# Substitutions in a minibinder against a DNA-entry nuclease

The target is a DNA-entry nuclease from Bacillales.

Target sequence: MVLLGCAVVMWLRGDLPVYREADAAVTLVFPKERYPQTAAHIADAIAHGESPICTLDRDRAEEHRKASLKGVPVKSGYDRDEWPMAMCAEGGAGADIAYIKPADNRGAGSWIANQLENYPDGTRVRIVVK

Starting binder: MYYFKKLKYNINGKEFYVFVFYDEETGDKDIIVFPNKDDDKSPFFIKADSDDELFKKVFKEVKEKYLNL

Predicted complex (target, then binder):
């Protein structure tokens, strides 16, 4: 009786799924000074409960992007940035969306992809904004 | 943040990484080039409609900015 109640309370209080634990194989330090708008989006999304862990899943990136952006209009002069990222298994429907200037967003996305180039899909990456 | 294609060019012994985005408002390709995957320098942007045009523009930009040729 008490054990069932404790487990439910722990789960309901947002004791996070595997994504909050430090079980990532790689830590990527995202350069706040270089891409400040994307950095702010990442930090805000994580602060509001989105995963700081990206399990690489590049083959499904297009699927995730279509799901995450469904119903989110294009805004003139901006990119729709997703967190968690479309390249992550954690991405897709329910991702946090922010409008970011294209140079910042595309630079940030290219930088992240370049840093992670040599890691195979399935690699668990923790993103830290500094 | 999402790219459609990633390419790697080797120019004068240096690797350059090319990422292709589509501008969702205009449909135009927006292409970002890093001179090295570990380089902190700002990328540069190129417009190209074909693979041949893309390579020529990347080579021209790289030659002028990074190779001093």
């Amino acid at each position: 009786m008490v054990l069932l109640g404790c487990a439910v309370v722990m789960w309901l209080r947002g004791d996070l799924p595997v994504y909050r634990e430090a079980d990532a194989a790689v830590t990527l330090v995202f350069p706040k000074e270089r891409y400040p708008q994307t950095a702010a989006h990442i930090a805000d999304a994580i602060a509001h409960g989105e995963s700081p862990i990206c399990t690489l899943d590049r083959d499904r990136a297009e699927e995730h992007r279509k799901a995450s952006l469904k119903g989110v209009p294009v805004k003139s002069g901006y990119d729709r940035d997703e967190w968690p990222m479309a390249m992550c298994a954690e991405g897709g429907a329910g991702a946090d969306i922010a409008y970011i200037k294209p140079a910042d967003n595309r630079g940030a996305g290219s930088w992240i992809a370049n840093q992670l180039e040599n890691y195979p899909d399935g690699t668990r990456v923790r993103i830290v904004v500094k | 943040m999402y790219y459609f294609k990633k390419l790697k060019y080797n120019i004068n012994g240096k690797e350059f990484y090319v990422f292709v985005f589509y501008d969702e408002e205009t449909g135009d390709k927006d292409i970002i080039v890093f001179p090295n995957k570990d380089d902190d320098k700002s990328p540069f942007f190129i417009k190209a409609d074909s693979d041949d045009e893309l390579f020529k523009k990347v080579f021209k930009e790289v030659k002028e900015k990074y190779l001093n040729l």

None of these binders has been made or assayed, so every structure and binding effect is a prediction.

## The binder loop and strand near target R34 and G107

The first substitution, D39E, lengthens a binder loop residue that only grazes target R34. It appears inconsequential for predicted binding, so the starting design remains the incumbent, the best so far. The glutamate finds no lasting partner despite its extra reach.

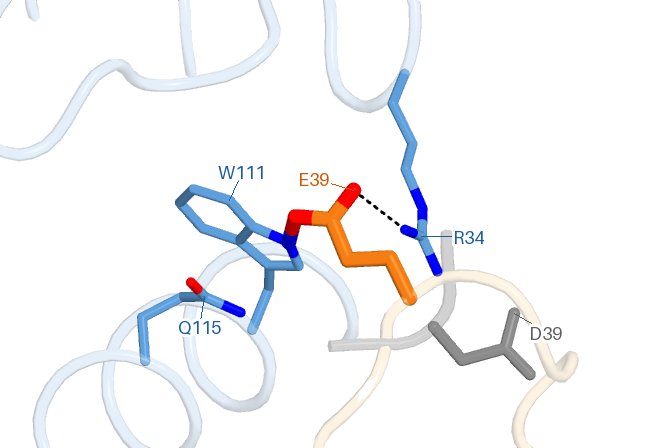
D39E beside target R34, W111 and Q115, with the old side chain in gray, the new one in orange and target residues in blue. Throughout, dashed lines are the polar contacts of just the one model drawn; the text follows the consensus of the predictions, so the two can differ.

D39V replaces the same aspartate near target R34 with a small hydrophobe. When it enters the incumbent, predicted binding holds steady, and D39 stays. Valine also makes no stable contact, which suggests that charge here matters little.

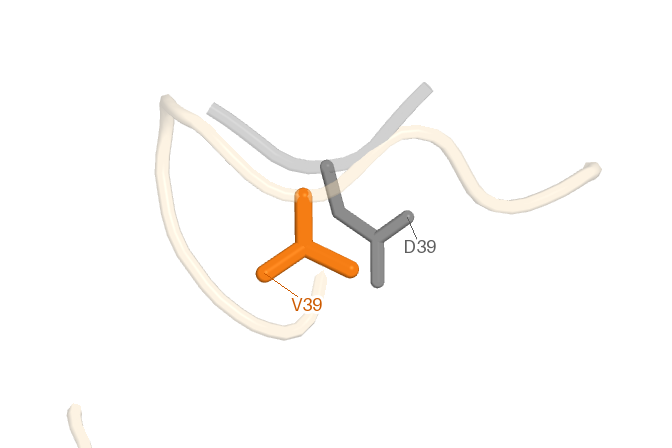
D39V, with no target residue near enough to draw.

P43Q changes a loop proline that brushes target R34 and Y35. It is predicted to benefit binding and is carried forward. Glutamine hydrogen bonds to target R34, Y35, S110 and the backbone of G107, while binder D40 gains packing against target W111. The amide probably satisfies polar groups that a proline ring cannot.

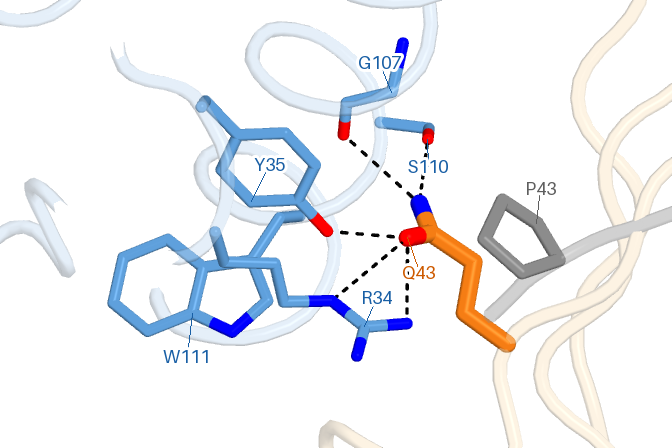
P43Q among target R34, Y35, G107, S110 and W111.

Q43Y puts an aromatic ring in place of that hydrogen-bonding amide. Modelled binding by this variant trails that of the incumbent. Tyrosine rests against target G107 and keeps none of the hydrogen bonds, so added bulk seems a poor trade for them.

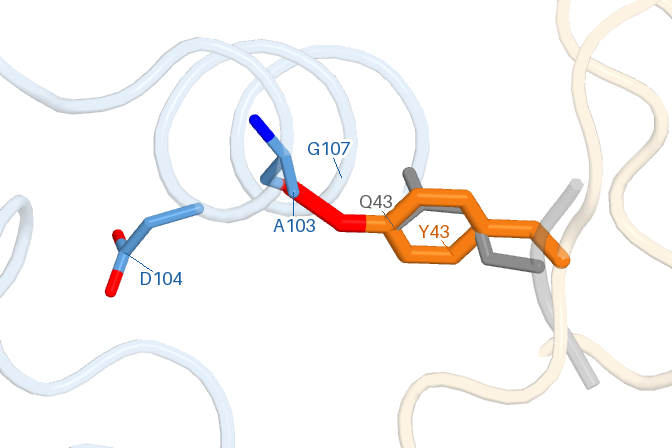
Q43Y near target A103, D104 and G107, with the old binder overlaid on the new pose.

In the binder's fourth strand, F45 lies against target G107. If the binder takes on F45M, its engagement is expected to be impaired. Methionine holds no steady contact, and binder Q43 loses its bonds to target G107 and S110. The ring may help position the neighbouring loop.

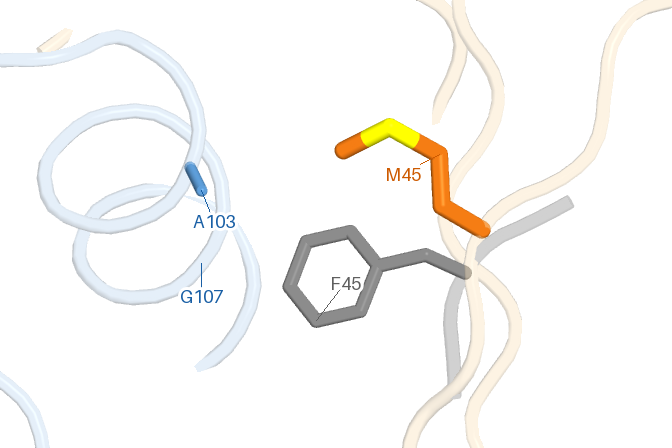
F45M beside target A103 and G107.

## The binder's N-terminus and second strand

Y22T shrinks a second-strand residue in marginal contact with target R106. Predicted recognition of the target is intact, but the variant is not adopted. Threonine has no persistent partner, consistent with a peripheral position, although some contacts rearrange at the binder's N-terminus.

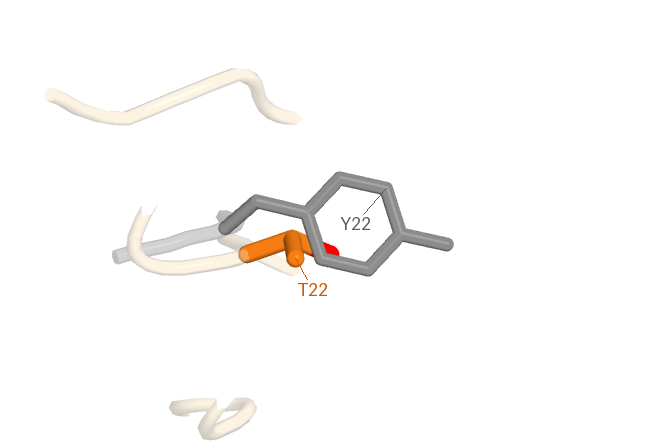
Y22T, with no target residue within drawing range.

M1T alters the binder's first residue, which nestles among target T38, W83, M85, A108, G109 and I112 and makes a backbone hydrogen bond to D81. It appears detrimental to predicted binding. Threonine instead touches and hydrogen bonds to target N105, and the pose shifts. It is probably too short and polar for the largely hydrophobic pocket that methionine fills.

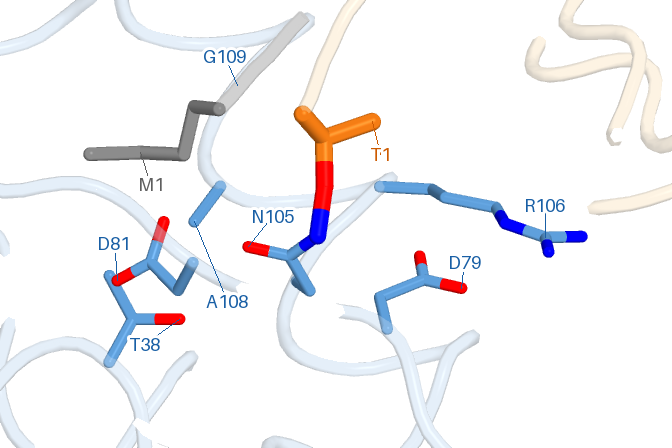
M1T with target T38, D81, N105, A108 and G109 among its neighbours.

D23K reverses the charge of a second-strand residue that forms a salt bridge with target R106. When it is introduced, predicted binding declines sharply. No reliable pose emerges, so new contacts cannot be read, but repulsion between lysine and the target's arginines is a plausible cause.

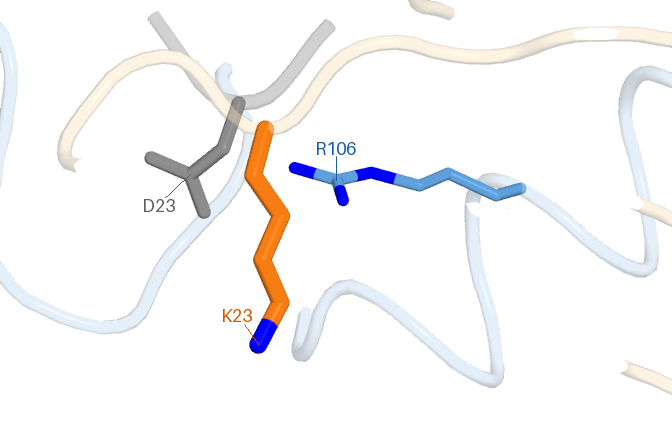
D23K near target R106, with the variant overlaid on the earlier design's pose.

F21L, on the same strand, removes a ring that lies against target R106 and S110. Relative to the incumbent, it is predicted to harm binding, and the binder's placement becomes uncertain. Leucine may lack the broad, flat face that suits packing along an arginine.

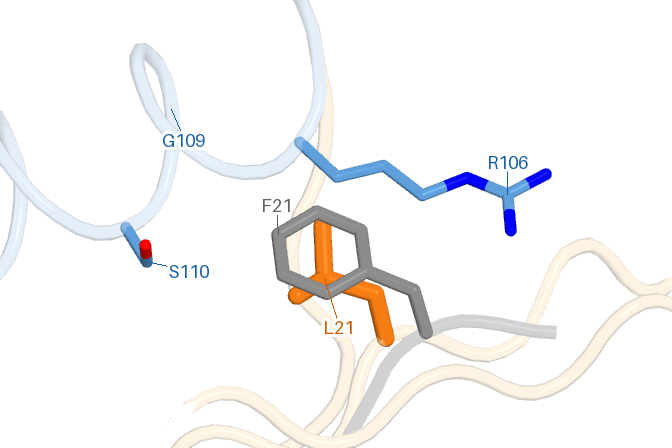
F21L beside target R106, G109 and S110.

## Around target W111 and the arginines

D40M changes a loop residue that makes a backbone hydrogen bond to target R34 and both touches and hydrogen bonds to W111. Computed binding falls behind that of the incumbent. Methionine contacts target P31, R34 and W111 without either hydrogen bond, and its nonpolar packing apparently does not compensate.

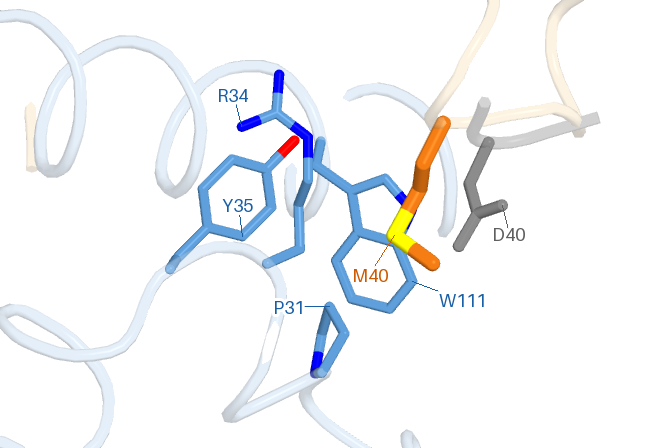
D40M among target P31, R34, Y35 and W111.

Binder F19, in the second strand, covers target S110, A113 and N114. With F19I, engagement is expected to be severely impaired. There is no trustworthy pose to explain why, though a branched, purely nonpolar side chain may fit this partly polar helix surface badly.

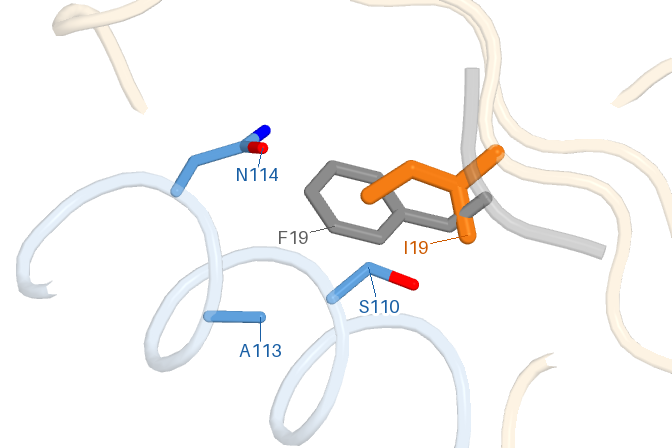
F19I facing target S110, A113 and N114.

D23E adds a methylene to the aspartate paired with target R106. In this variant, predicted recognition is far better, and it becomes the incumbent. Glutamate forms salt bridges with target R65 and R80, taking over from binder E24, while binder E25 gains contacts with target V74 and R80. Alongside D23K, this suggests that the site favors a negative charge and that reach decides which arginines it meets.

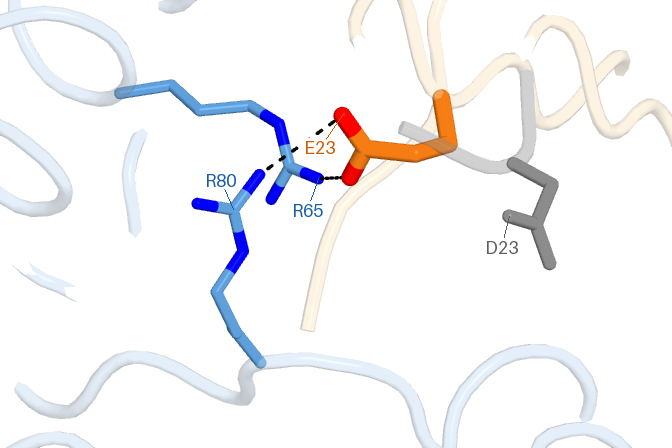
D23E near target R65 and R80, with the old binder overlaid on the new pose.

Q43P restores the original proline in place of the glutamine bonded to target R34, Y35, G107 and S110. It appears strongly detrimental to modelled binding. Proline merely skims R34 and Y35, and binder D40 loses its salt bridge to target R34 and its contacts with W111. Glutamine thus seems to support the surrounding loop with E23 present too.

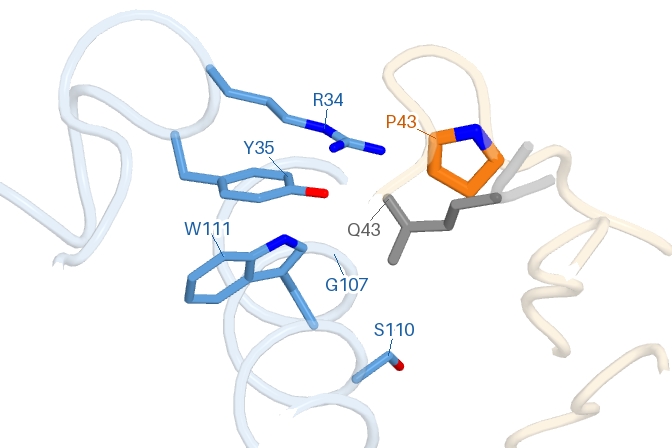
Q43P among target R34, Y35, G107, S110 and W111.

## The target helices bearing R65 and N114

Y2G strips the side chain from an N-terminal loop residue that leans on target R65. When it enters the incumbent, predicted binding is about level, and Y2 stays. Glycine has only glancing contact with target R65, E82 and N105. New packing by binder Y3 and F4 may offset the missing ring.

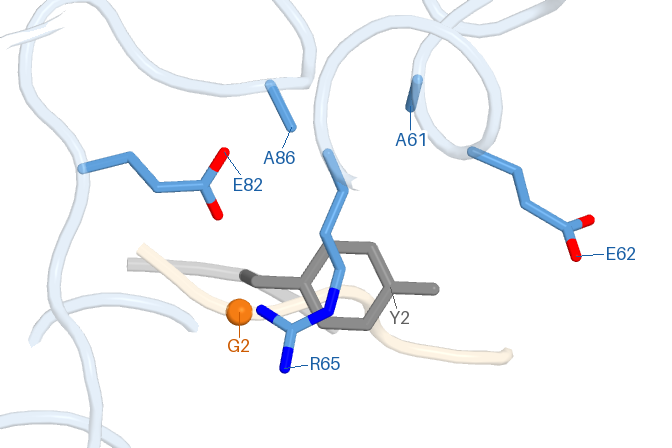
Y2G near target A61, E62, R65, E82 and A86.

F19N puts a small amide where the ring covers target S110, A113 and N114. It is predicted to be beneficial and joins the incumbent. Asparagine still touches S110 and now hydrogen bonds to N114, a polar match that isoleucine could not offer. The gain comes even though binder D40 loses its contacts with target W111, so those look dispensable here.

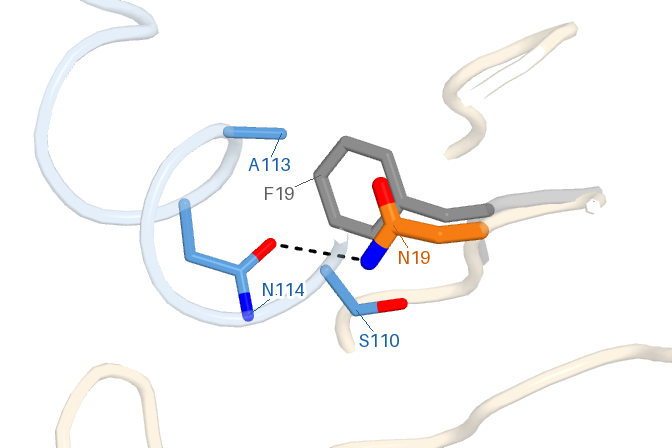
F19N facing target S110, A113 and N114.

N19T exchanges that asparagine, with its bond to target N114, for another small polar residue. Computed binding resembles that of the incumbent, which keeps N19. Threonine touches and hydrogen bonds to target S110. Because it is β-branched like isoleucine, branching alone is unlikely to explain F19I, although that variant also lacks E23.

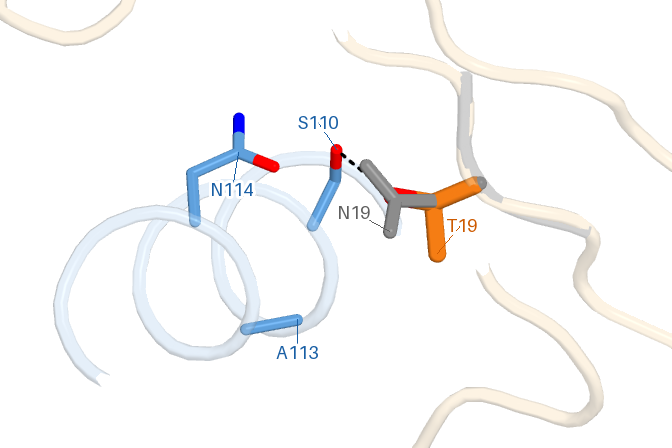
N19T facing target S110, A113 and N114.

Binder K37, in a loop, touches target N114, makes a backbone hydrogen bond to Q115 and forms a salt bridge with E117. If the binder takes on K37Y, engagement is expected to be greatly impaired. Tyrosine only rests against target Q115. Losing both the charge pair and the hydrogen bond probably loosens this edge of the interface.

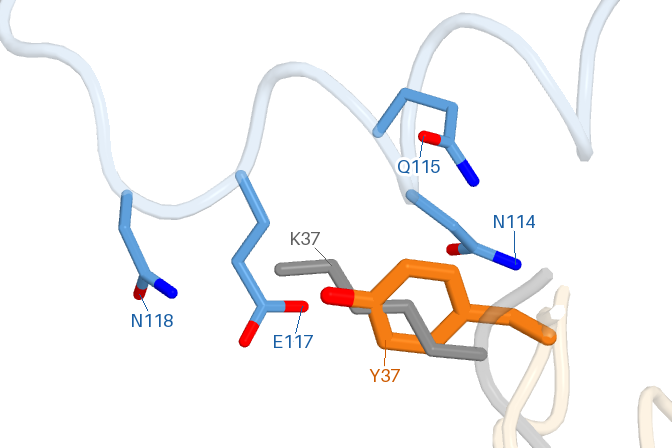
K37Y beside target N114, Q115, E117 and N118.

## The whole interface

The best design overall carries F19N, D23E and P43Q, and is predicted to bind far better than the starting design, with a confidently modelled interface.

Final binder: MYYFKKLKYNINGKEFYVNVFYEEETGDKDIIVFPNKDDDKSQFFIKADSDDELFKKVFKEVKEKYLNL

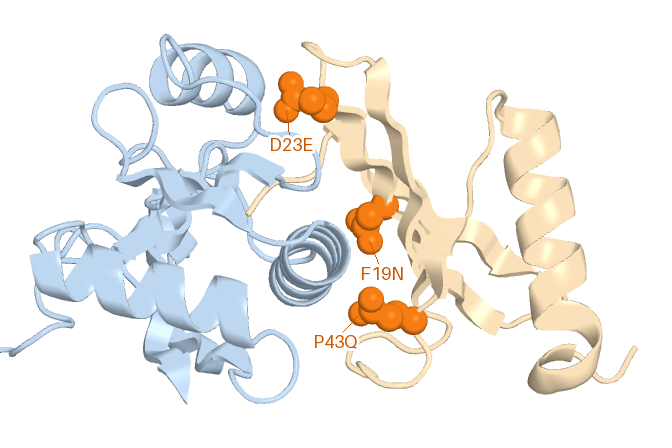
The final complex, with the target in pale blue, the binder in pale orange and side chains that differ from the start as orange spheres.

The predictions favor a long hydrophobic side chain at binder position 1, filling the pocket around target W83, M85 and I112. They also favor aromatic rings at binder positions 21 and 45, which in the final model lie against target R106 and A103 respectively.

Around that packing, the preference is for matched charges and hydrogen bonds. The binder does best with glutamate at 23 for target R65 and R80, lysine at 37 for target E117, aspartate at 40 beside target R34, and glutamine at 43, whose remaining hydrogen bond in the final model is to target Y35. Position 19 suits a small polar residue that can bond to target S110 or N114.

Binder positions 2, 22 and 39 tolerate the substitutions tried. The predictions argue against a positive charge at 23, isoleucine at 19, a short polar residue at 1, aliphatic replacements at 21, 40 or 45, tyrosine at 37, and proline or tyrosine at 43.